# Editing an antibody against a KTSC domain-containing protein

The target was a KTSC domain-containing protein from Loccivirinae.

Target sequence: MVAIGERWKFDSAQVDFTIVSLDEEWAYYRMNWNEVQRQSWLNNPVTEYYIDGYGGSYAKTRYHDPDQICKVRLSSFENGNVVRSE

Starting antibody Fv, numbered sequentially along each chain: VH: QVQLVQSGAEVKKPGASVKVSCKASGYTFTDDGISWVRQAPGQGIEWMGWIDADDGRTNYAQKVQGRVTMTTDRSTSTAYMDLRSLRSDDTAVYYCARDEFIDTFFHIIFTAMAVWGQGTTVTVSS VL: DVVMTQSPLSLPVTLGQPASISCRSSQSVVNSYGDNDLNWFQQRPGQSPRRLIYKASNRSSGVPDRFSGSGSGTDFTLKISRVEAEDVGFYYCMQFLKSPATFGGGTKVEIK

Computed backbone of the complex, before any changes:
Amino acid sequence: MVAIGERWKFDSAQVDFTIVSLDEEWAYYRMNWNEVQRQSWLNNPVTEYYIDGYGGSYAKTRYHDPDQICKVRLSSFENGNVVRSE
Amino acid sequence: QVQLVQSGAEVKKPGASVKVSCKASGYTFTDDGISWVRQAPGQGIEWMGWIDADDGRTNYAQKVQGRVTMTTDRSTSTAYMDLRSLRSDDTAVYYCARDEFIDTFFHIIFTAMAVWGQGTTVTVSS
Amino acid sequence: DVVMTQSPLSLPVTLGQPASISCRSSQSVVNSYGDNDLNWFQQRPGQSPRRLIYKASNRSSGVPDRFSGSGSGTDFTLKISRVEAEDVGFYYCMQFLKSPATFGGGTKVEIK
């Protein structure tokens, strides 16, 4: 059972995150960037992703704030995509 | 609360056009897309196309290509579907639905049609 | 177009008993990340469709845990572990990997 304040990470990821809130479908979290990583994001916040759907491949651009709140499905904590960090 | 509210029912003659609106609230409109689907009386559900509210990119189902235009207005968080050269077989309930892009910082997860509007009945008759 | 075939088309069920709905696609709906681009929707009489399950097996917010989805590739199943009166209506599967997105023909669930 995932809880507020716990530290988790995507499988294989080197940086973990902290759960800041929950609802019935989602866990909301903030990444635990170290200071070097944090400054890197502040200097270069733009990320481009490629996503499939509706017969296409879409470039999606995000402007990342190192302190932003992200979300991930609660089911990801049960299927091994997200694992405990500590 | 995420909500999509559509414009009211329309009665049209063949050859006319209809423009249905879909006002979004409860989320950042420009993060996501809007699909448009329709359901004719007593029939299944047909996807018409979608628009990415971020950049205005569209993809239309071939069946309606050339007759449909999908647009957004970022200042009002509203999506529009304009269907031209109406025929009697365009009679249906038209729905908008939120196509959600979930940012995990490392990846974006696309989940289609997360929330639906209430529907707009369009009747095309002579 | 990817053809989505549902069975059964009509599903009379006794309250409290399980129900199972099959959906078969004419092509694989697995995207380049390995996810199944397959959703399930419920449409109660007189209402808009409501998403129940996304990406084959994930319950949407507010959906009771008696609903579950399974399957991969081309064969998918929606299960209701104990049917309740409020579950009456039409159920549709949909693929969204290919253009156009396509829905199954629907399954009418009713209490017998």

All structures and binding effects here are model predictions, so experiments might show something different.

## Light-chain K98Q

Light-chain K98, in CDR-L3, only grazed target Y54 and G55. Under K98Q, predicted binding to the target was about the same. Glutamine stayed just as peripheral, which suggested that the lysine's charge contributed little. The starting antibody remained the best design so far.

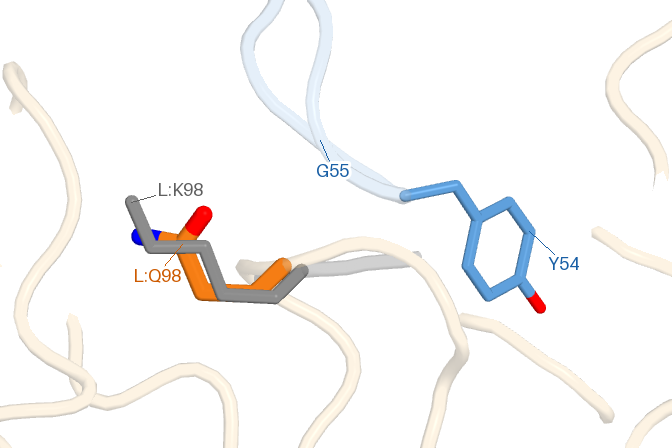
Light-chain K98Q beside target Y54 and G55, with the old side chain in gray, the new one in orange and target residues in blue. Throughout, dashed lines are the polar contacts of just the one model drawn; the text goes by what most predictions agree on, which may be fewer bonds.

## Heavy-chain D52N

Heavy-chain D52, in CDR-H2, formed a salt bridge with target K60. Once D52N was introduced, the modelled interaction weakened. Asparagine hardly reached K60, and several nearby contacts rearranged. Because the two side chains are nearly the same size, the missing negative charge was the likely cause. D52 stayed.

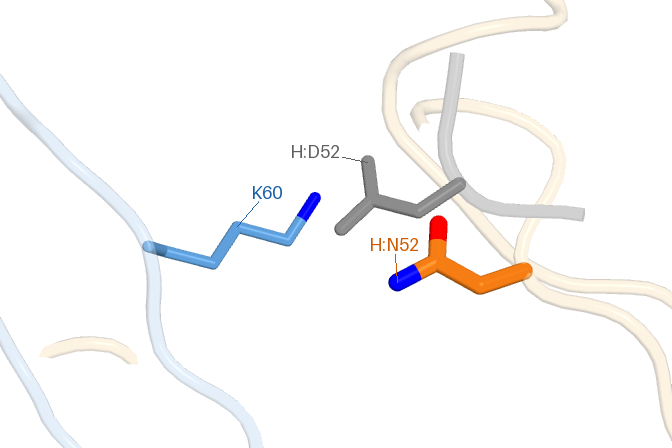
Heavy-chain D52N with target K60.

## Heavy-chain D31E

Heavy-chain D31, in CDR-H1, made a backbone-mediated hydrogen bond with target R62. The D31E variant was predicted to be inconsequential. Glutamate lost that bond and only brushed target K60 and R62, while heavy-chain E100 switched its salt bridge from target K71 to R73. The original bond was apparently dispensable, and the edit was set aside.

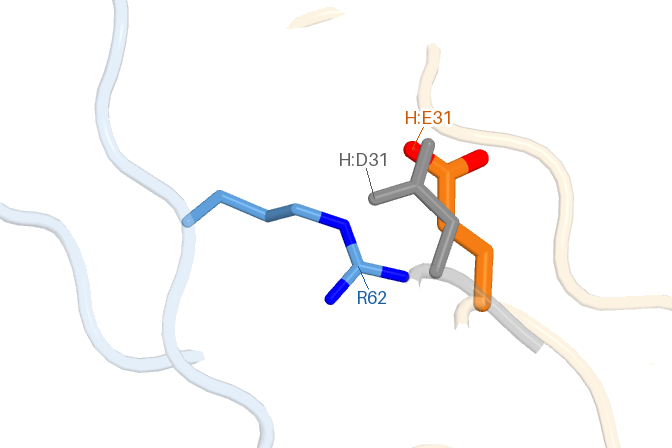
Heavy-chain D31E with target R62.

## Heavy-chain F106M

Heavy-chain F106, in CDR-H3, rested against target F10, M31 and W33. When F106M was introduced, the predicted complex was tighter.

Methionine kept the contacts with F10 and M31 but not W33. Its flexible, nonpolar chain may have fitted this hydrophobic patch more easily than a rigid ring. Elsewhere, light-chain N58 gained a hydrogen bond to target N79. Heavy-chain E100 again moved to target R73, but it had also done so in the D52N and D31E mutants, so that shift alone did not explain the gain. This mutant became the best design so far.

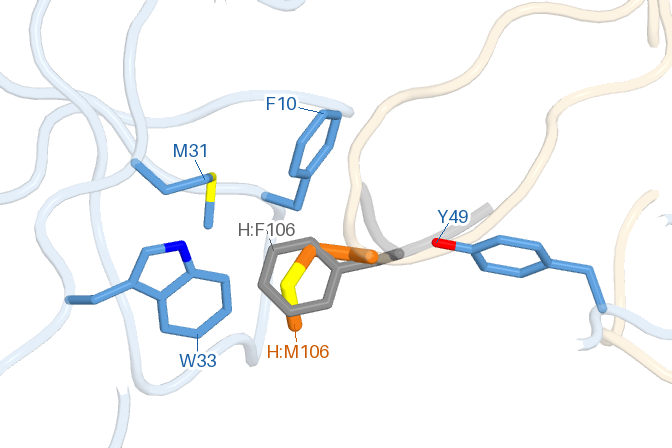
Heavy-chain F106M among target F10, M31, W33 and Y49.

## Light-chain S32M

Light-chain S32, in CDR-L1, hydrogen-bonded to target D52 through both its backbone and its side chain. Predicted binding after S32M was weaker. Methionine preserved the backbone bond and lay against target Y50 and D52, but it had no hydroxyl to offer the carboxylate. The added packing probably failed to repay that loss, and S32 was retained.

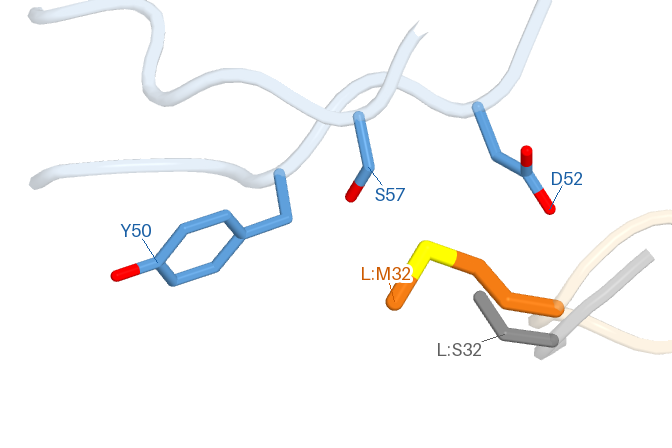
Light-chain S32M near target Y50, D52 and S57.

## Heavy-chain S35L and light-chain S61D

Heavy-chain S35, in CDR-H1, hydrogen-bonded to target Y54. Light-chain S61, in CDR-L2, lay against target E25 and hydrogen-bonded to it. Under S35L and S61D together, predicted binding was far worse.

No reliable pose emerged, so the new contacts could not be read. Leucine cannot make serine's side-chain hydrogen bond, and aspartate might repel E25, but this mutant alone could not separate those possibilities. Neither edit was kept.

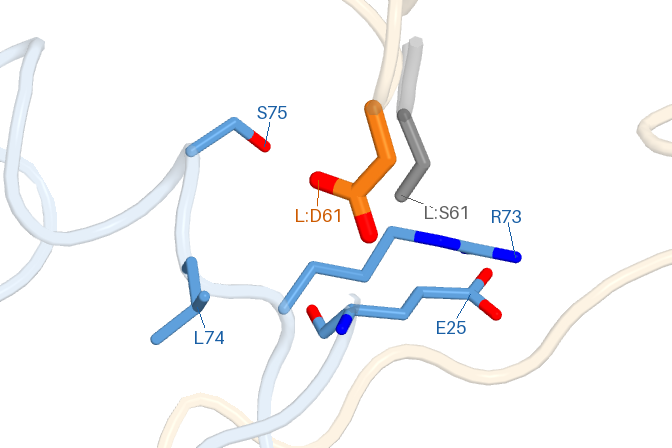
Light-chain S61D, laid onto the earlier design's pose, near target E25, R73, L74 and S75.

## Heavy-chain E100W

Heavy-chain E100, in CDR-H3, formed a salt bridge with target R73 in the best design so far. Once E100W was introduced, the predicted interaction weakened sharply. The mutant's placement on the target was too uncertain to assign contacts. Losing the charge and accommodating a bulky ring could both have contributed. The edit was discarded.

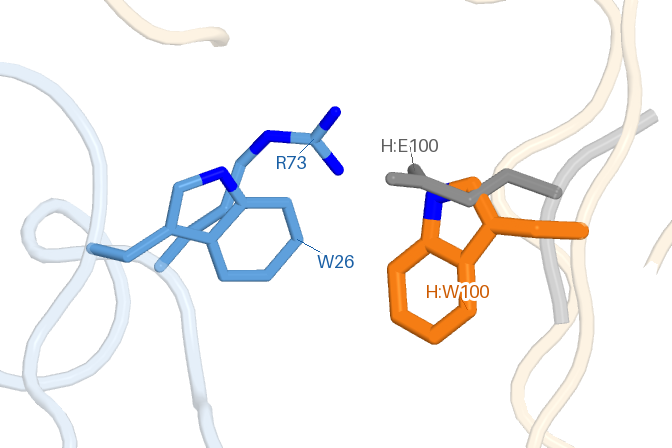
Heavy-chain E100W, laid onto the earlier design's pose, near target W26 and R73.

## Light-chain S60D

Light-chain S60, in CDR-L2, had no consistent contact with the target. The computed verdict on the S60D variant was beneficial.

Aspartate formed a salt bridge with target R73, and heavy-chain I108 gained contact with target K60. R73 already paired with heavy-chain E100 but also lay near the positive light-chain R51, so a second acid plausibly improved the local charge balance without sacrificing a contact. S60D joined F106M in the best design so far.

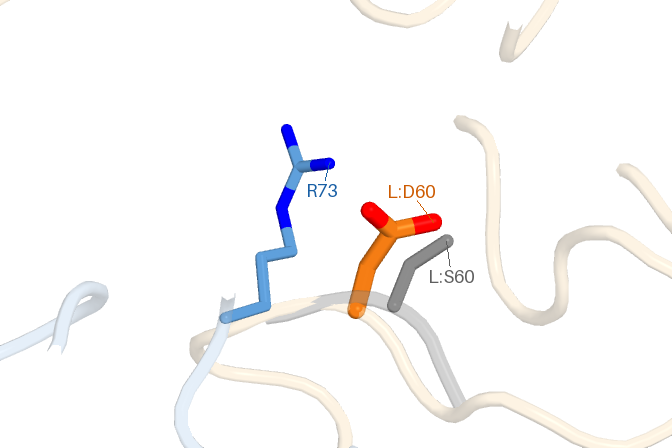
Light-chain S60D with target R73.

## Heavy-chain F110M

Heavy-chain F110, in CDR-H3, covered target I51, G53 and Y54. When F110M was introduced, the modelled complex was weaker.

Methionine still met G53 and Y54 but lost I51. The salt bridge from heavy-chain D54 to target R62 disappeared too, as did the contact between heavy-chain I108 and target K60. The substitution that had helped at heavy-chain position 106 thus did not transfer, probably because this surface needed the breadth of a ring. F110 stayed.

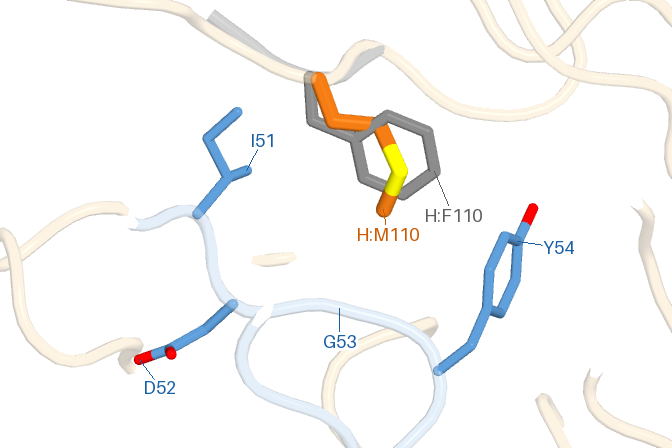
Heavy-chain F110M against target I51, D52, G53 and Y54.

## Light-chain S61D

Light-chain S61 rested against target E25 in the best design so far. Predicted binding after S61D alone was much weaker. Aspartate gained a hydrogen bond to the backbone of target S75, but its negative charge sat close to that of E25. Repulsion likely outweighed the new bond, and the edit was dropped. An acid had suited light-chain position 60, yet just one residue along it faced the opposite target charge.

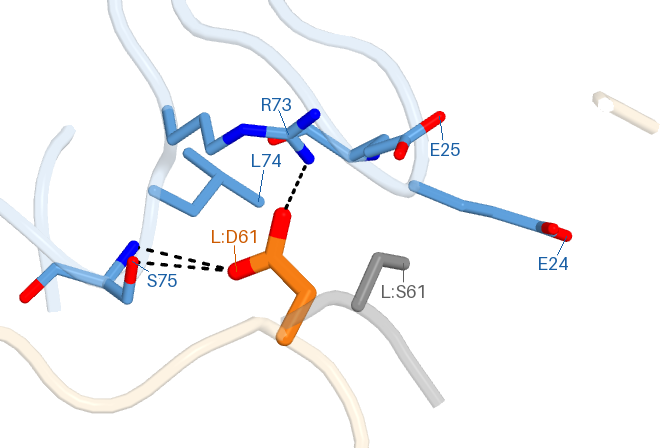
Light-chain S61D among target E24, E25, R73, L74 and S75.

## Heavy-chain I108W

Heavy-chain I108, in CDR-H3, nestled against target Y49, I51, K60 and R62. Under I108W, computed binding was far worse. Tryptophan kept all of these contacts except R62. Heavy-chain D54 also lost its salt bridge to R62, and heavy-chain D103 lost its hydrogen bond to target H64. The large ring probably crowded the site and disturbed its polar neighbours. I108 was retained.

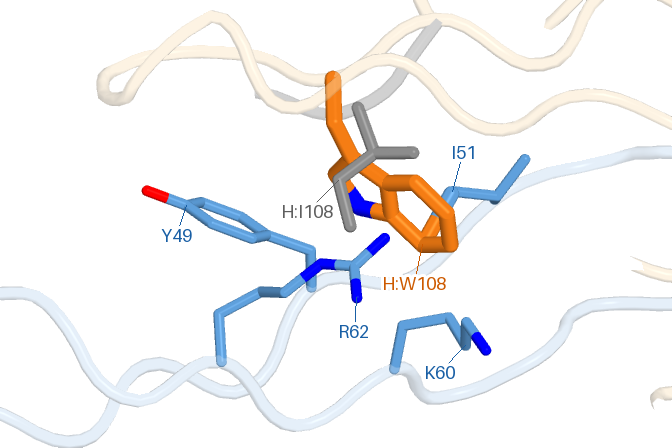
Heavy-chain I108W among target Y49, I51, K60 and R62.

## Heavy-chain R57I

Heavy-chain R57, in CDR-H2, leaned on target Y58. Once R57I was introduced, the predicted interaction persisted essentially unaltered. Isoleucine made no lasting target contact, while heavy-chain N59 picked up a hydrogen bond to Y58. Either the arginine contact mattered little or the new bond offset its loss. The best design so far was unchanged.

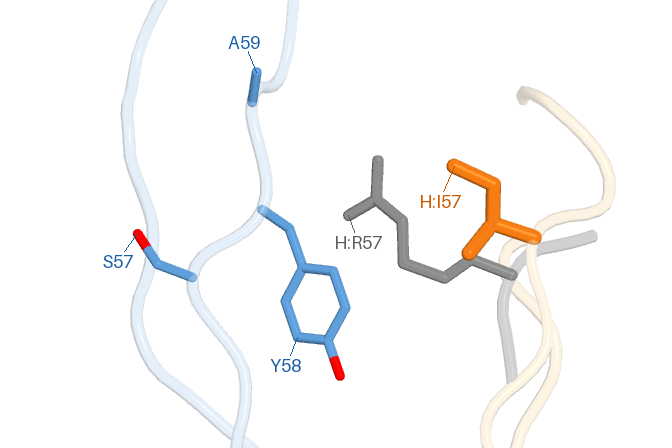
Heavy-chain R57I near target S57, Y58 and A59.

## Heavy-chain D54E and H107Y

Heavy-chain D54, in CDR-H2, formed salt bridges with target K60 and R62, while heavy-chain H107, in CDR-H3, touched target Y49. The variant carrying D54E and H107Y was predicted to be beneficial.

Glutamate preserved both salt bridges, and tyrosine lay against target F10 instead of Y49. The longer acid may have reached its partners more comfortably, or the tyrosine may have found better aromatic packing. Neither edit was tested alone, so the credit belonged to the pair. Both entered the best design so far.

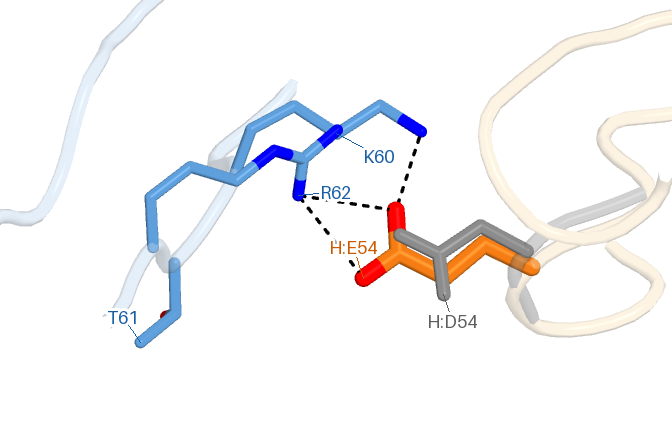
Heavy-chain D54E with target K60, T61 and R62.

## Light-chain K98Y

Light-chain K98 still sat at the fringe of target Y54 and G55. When K98Y was introduced, the predicted complex was no different to speak of. Tyrosine made only the same glancing contacts. With lysine, glutamine and tyrosine behaving alike, this side chain seemed to play little part in the interface. The edit was not adopted.

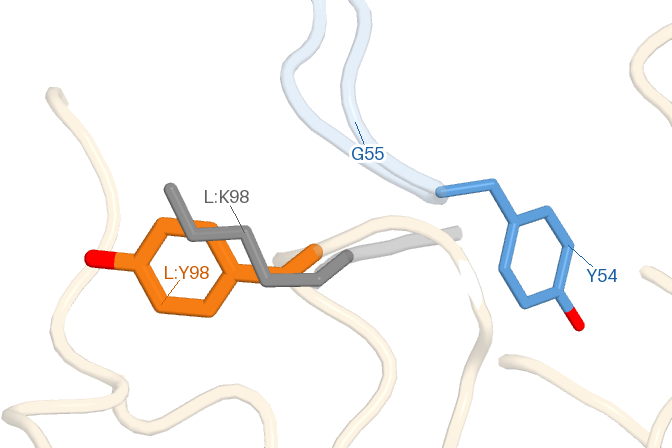
Light-chain K98Y beside target Y54 and G55.

## Light-chain S61R

Light-chain S61 now hydrogen-bonded to the backbone of target E24 and touched target E25. Predicted binding after S61R was about the same.

Arginine formed salt bridges with both glutamates, but the bond to the backbone was gone and light-chain D60 now lay close to the like-charged E25. These costs, along with that of immobilizing a long side chain, may have cancelled the gain. The acidic patch thus tolerated a positive charge without rewarding it, and S61 stayed.

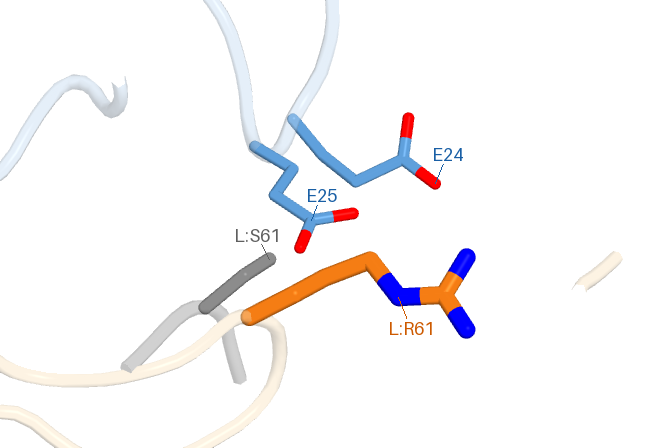
Light-chain S61R with target E24 and E25.

## Heavy-chain S35L

Heavy-chain S35 still hydrogen-bonded to target Y54. Under S35L alone, modelled binding was far worse.

Leucine touched Y54 but could not bond to its hydroxyl. Heavy-chain F110 lost contact with target G53, heavy-chain E54 with target R62, and heavy-chain D103 no longer packed against target H64. A larger, nonpolar side chain probably disturbed how Y54 was seated, and the edit was rejected. Each half of the earlier S35L and S61D pair had therefore been very damaging by itself in the predictions.

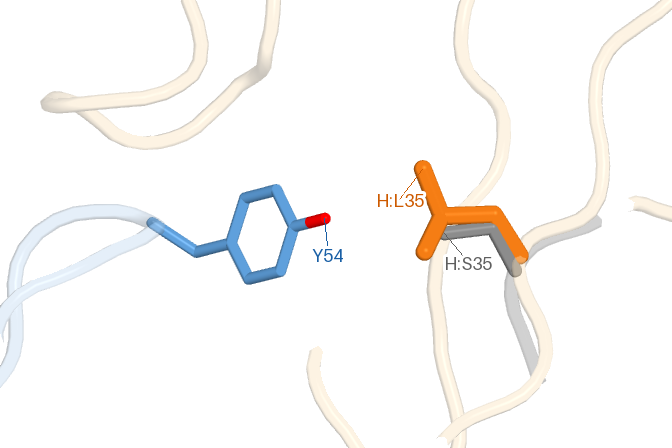
Heavy-chain S35L with target Y54.

## Heavy-chain E100Q and Y107R

Heavy-chain E100 formed a salt bridge with target R73, and heavy-chain Y107 rested on target F10. Once E100Q and Y107R were introduced, the computed interaction weakened.

Glutamine touched target W26 and made only a hydrogen bond to R73. Arginine left F10 and merely skimmed target Y49. Losing the salt bridge was a plausible cause, consistent with E100W, but the lost aromatic packing could have mattered as much. Neither edit was carried forward.

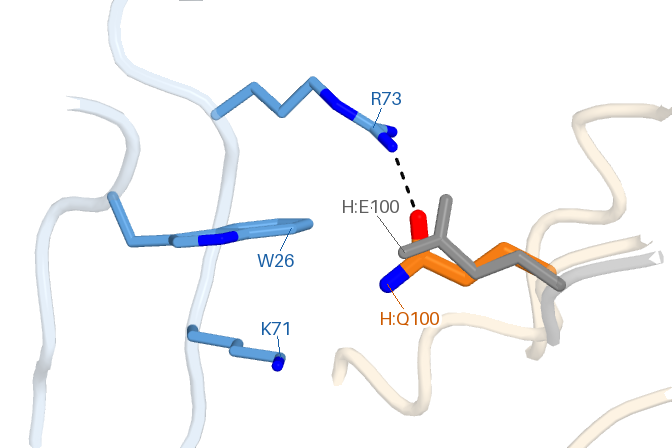
Heavy-chain E100Q near target W26, K71 and R73.

## The final design

The best design overall carried heavy-chain D54E, F106M and H107Y with light-chain S60D. It was predicted to bind far better than the starting antibody, and its interface was modelled with confidence.

Final sequence: VH: QVQLVQSGAEVKKPGASVKVSCKASGYTFTDDGISWVRQAPGQGIEWMGWIDAEDGRTNYAQKVQGRVTMTTDRSTSTAYMDLRSLRSDDTAVYYCARDEFIDTFMYIIFTAMAVWGQGTTVTVSS VL: DVVMTQSPLSLPVTLGQPASISCRSSQSVVNSYGDNDLNWFQQRPGQSPRRLIYKASNRDSGVPDRFSGSGSGTDFTLKISRVEAEDVGFYYCMQFLKSPATFGGGTKVEIK

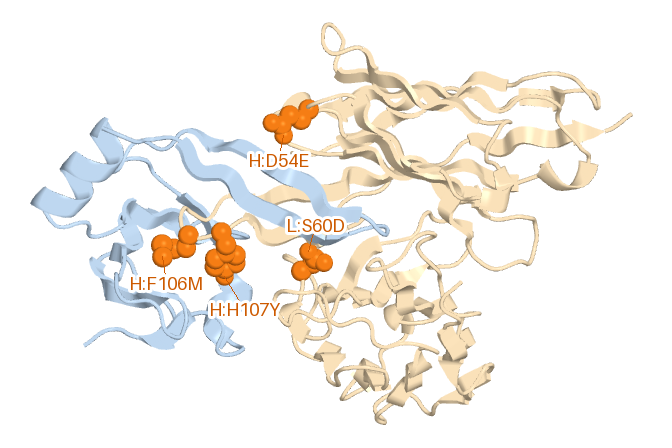
The whole final complex, with the target in pale blue, the antibody in pale orange and the side chains that differ from the start as orange spheres.

## What this target wants from a binder

The predictions favored a snug pocket around target Y54. Heavy-chain S35 and D99 supplied hydrogen bonds, while heavy-chain W47, W50, F110 and M113 and light-chain F96 supplied packing. A small polar residue suited heavy-chain position 35, and an aromatic ring suited position 110. Nearby, light-chain S32 offered a useful hydroxyl to target D52.

They also favored acids facing the target's basic residues: heavy-chain D52 and E54 at target K60, E54 also at R62, and heavy-chain E100 and light-chain D60 at target R73.

Along CDR-H3, fit appeared to count for more than size. The preferred side chains were a flexible methionine at position 106, against target F10 and M31, and a compact isoleucine at 108. Y107 was favored in combination with heavy-chain E54. Heavy-chain F105 made extensive contacts, including target M31, W33 and W41, but was never varied.

Light-chain position 98 and heavy-chain positions 31 and 57 tolerated the substitutions tried without a predicted gain. The changes to avoid, by these predictions, were removing the acids that paired with target K60 and R73, replacing the hydrogen-bonding serines at heavy-chain 35 and light-chain 32 with larger nonpolar residues, putting tryptophan at heavy-chain 100 or 108, and placing a negative charge at light-chain 61 beside target E25.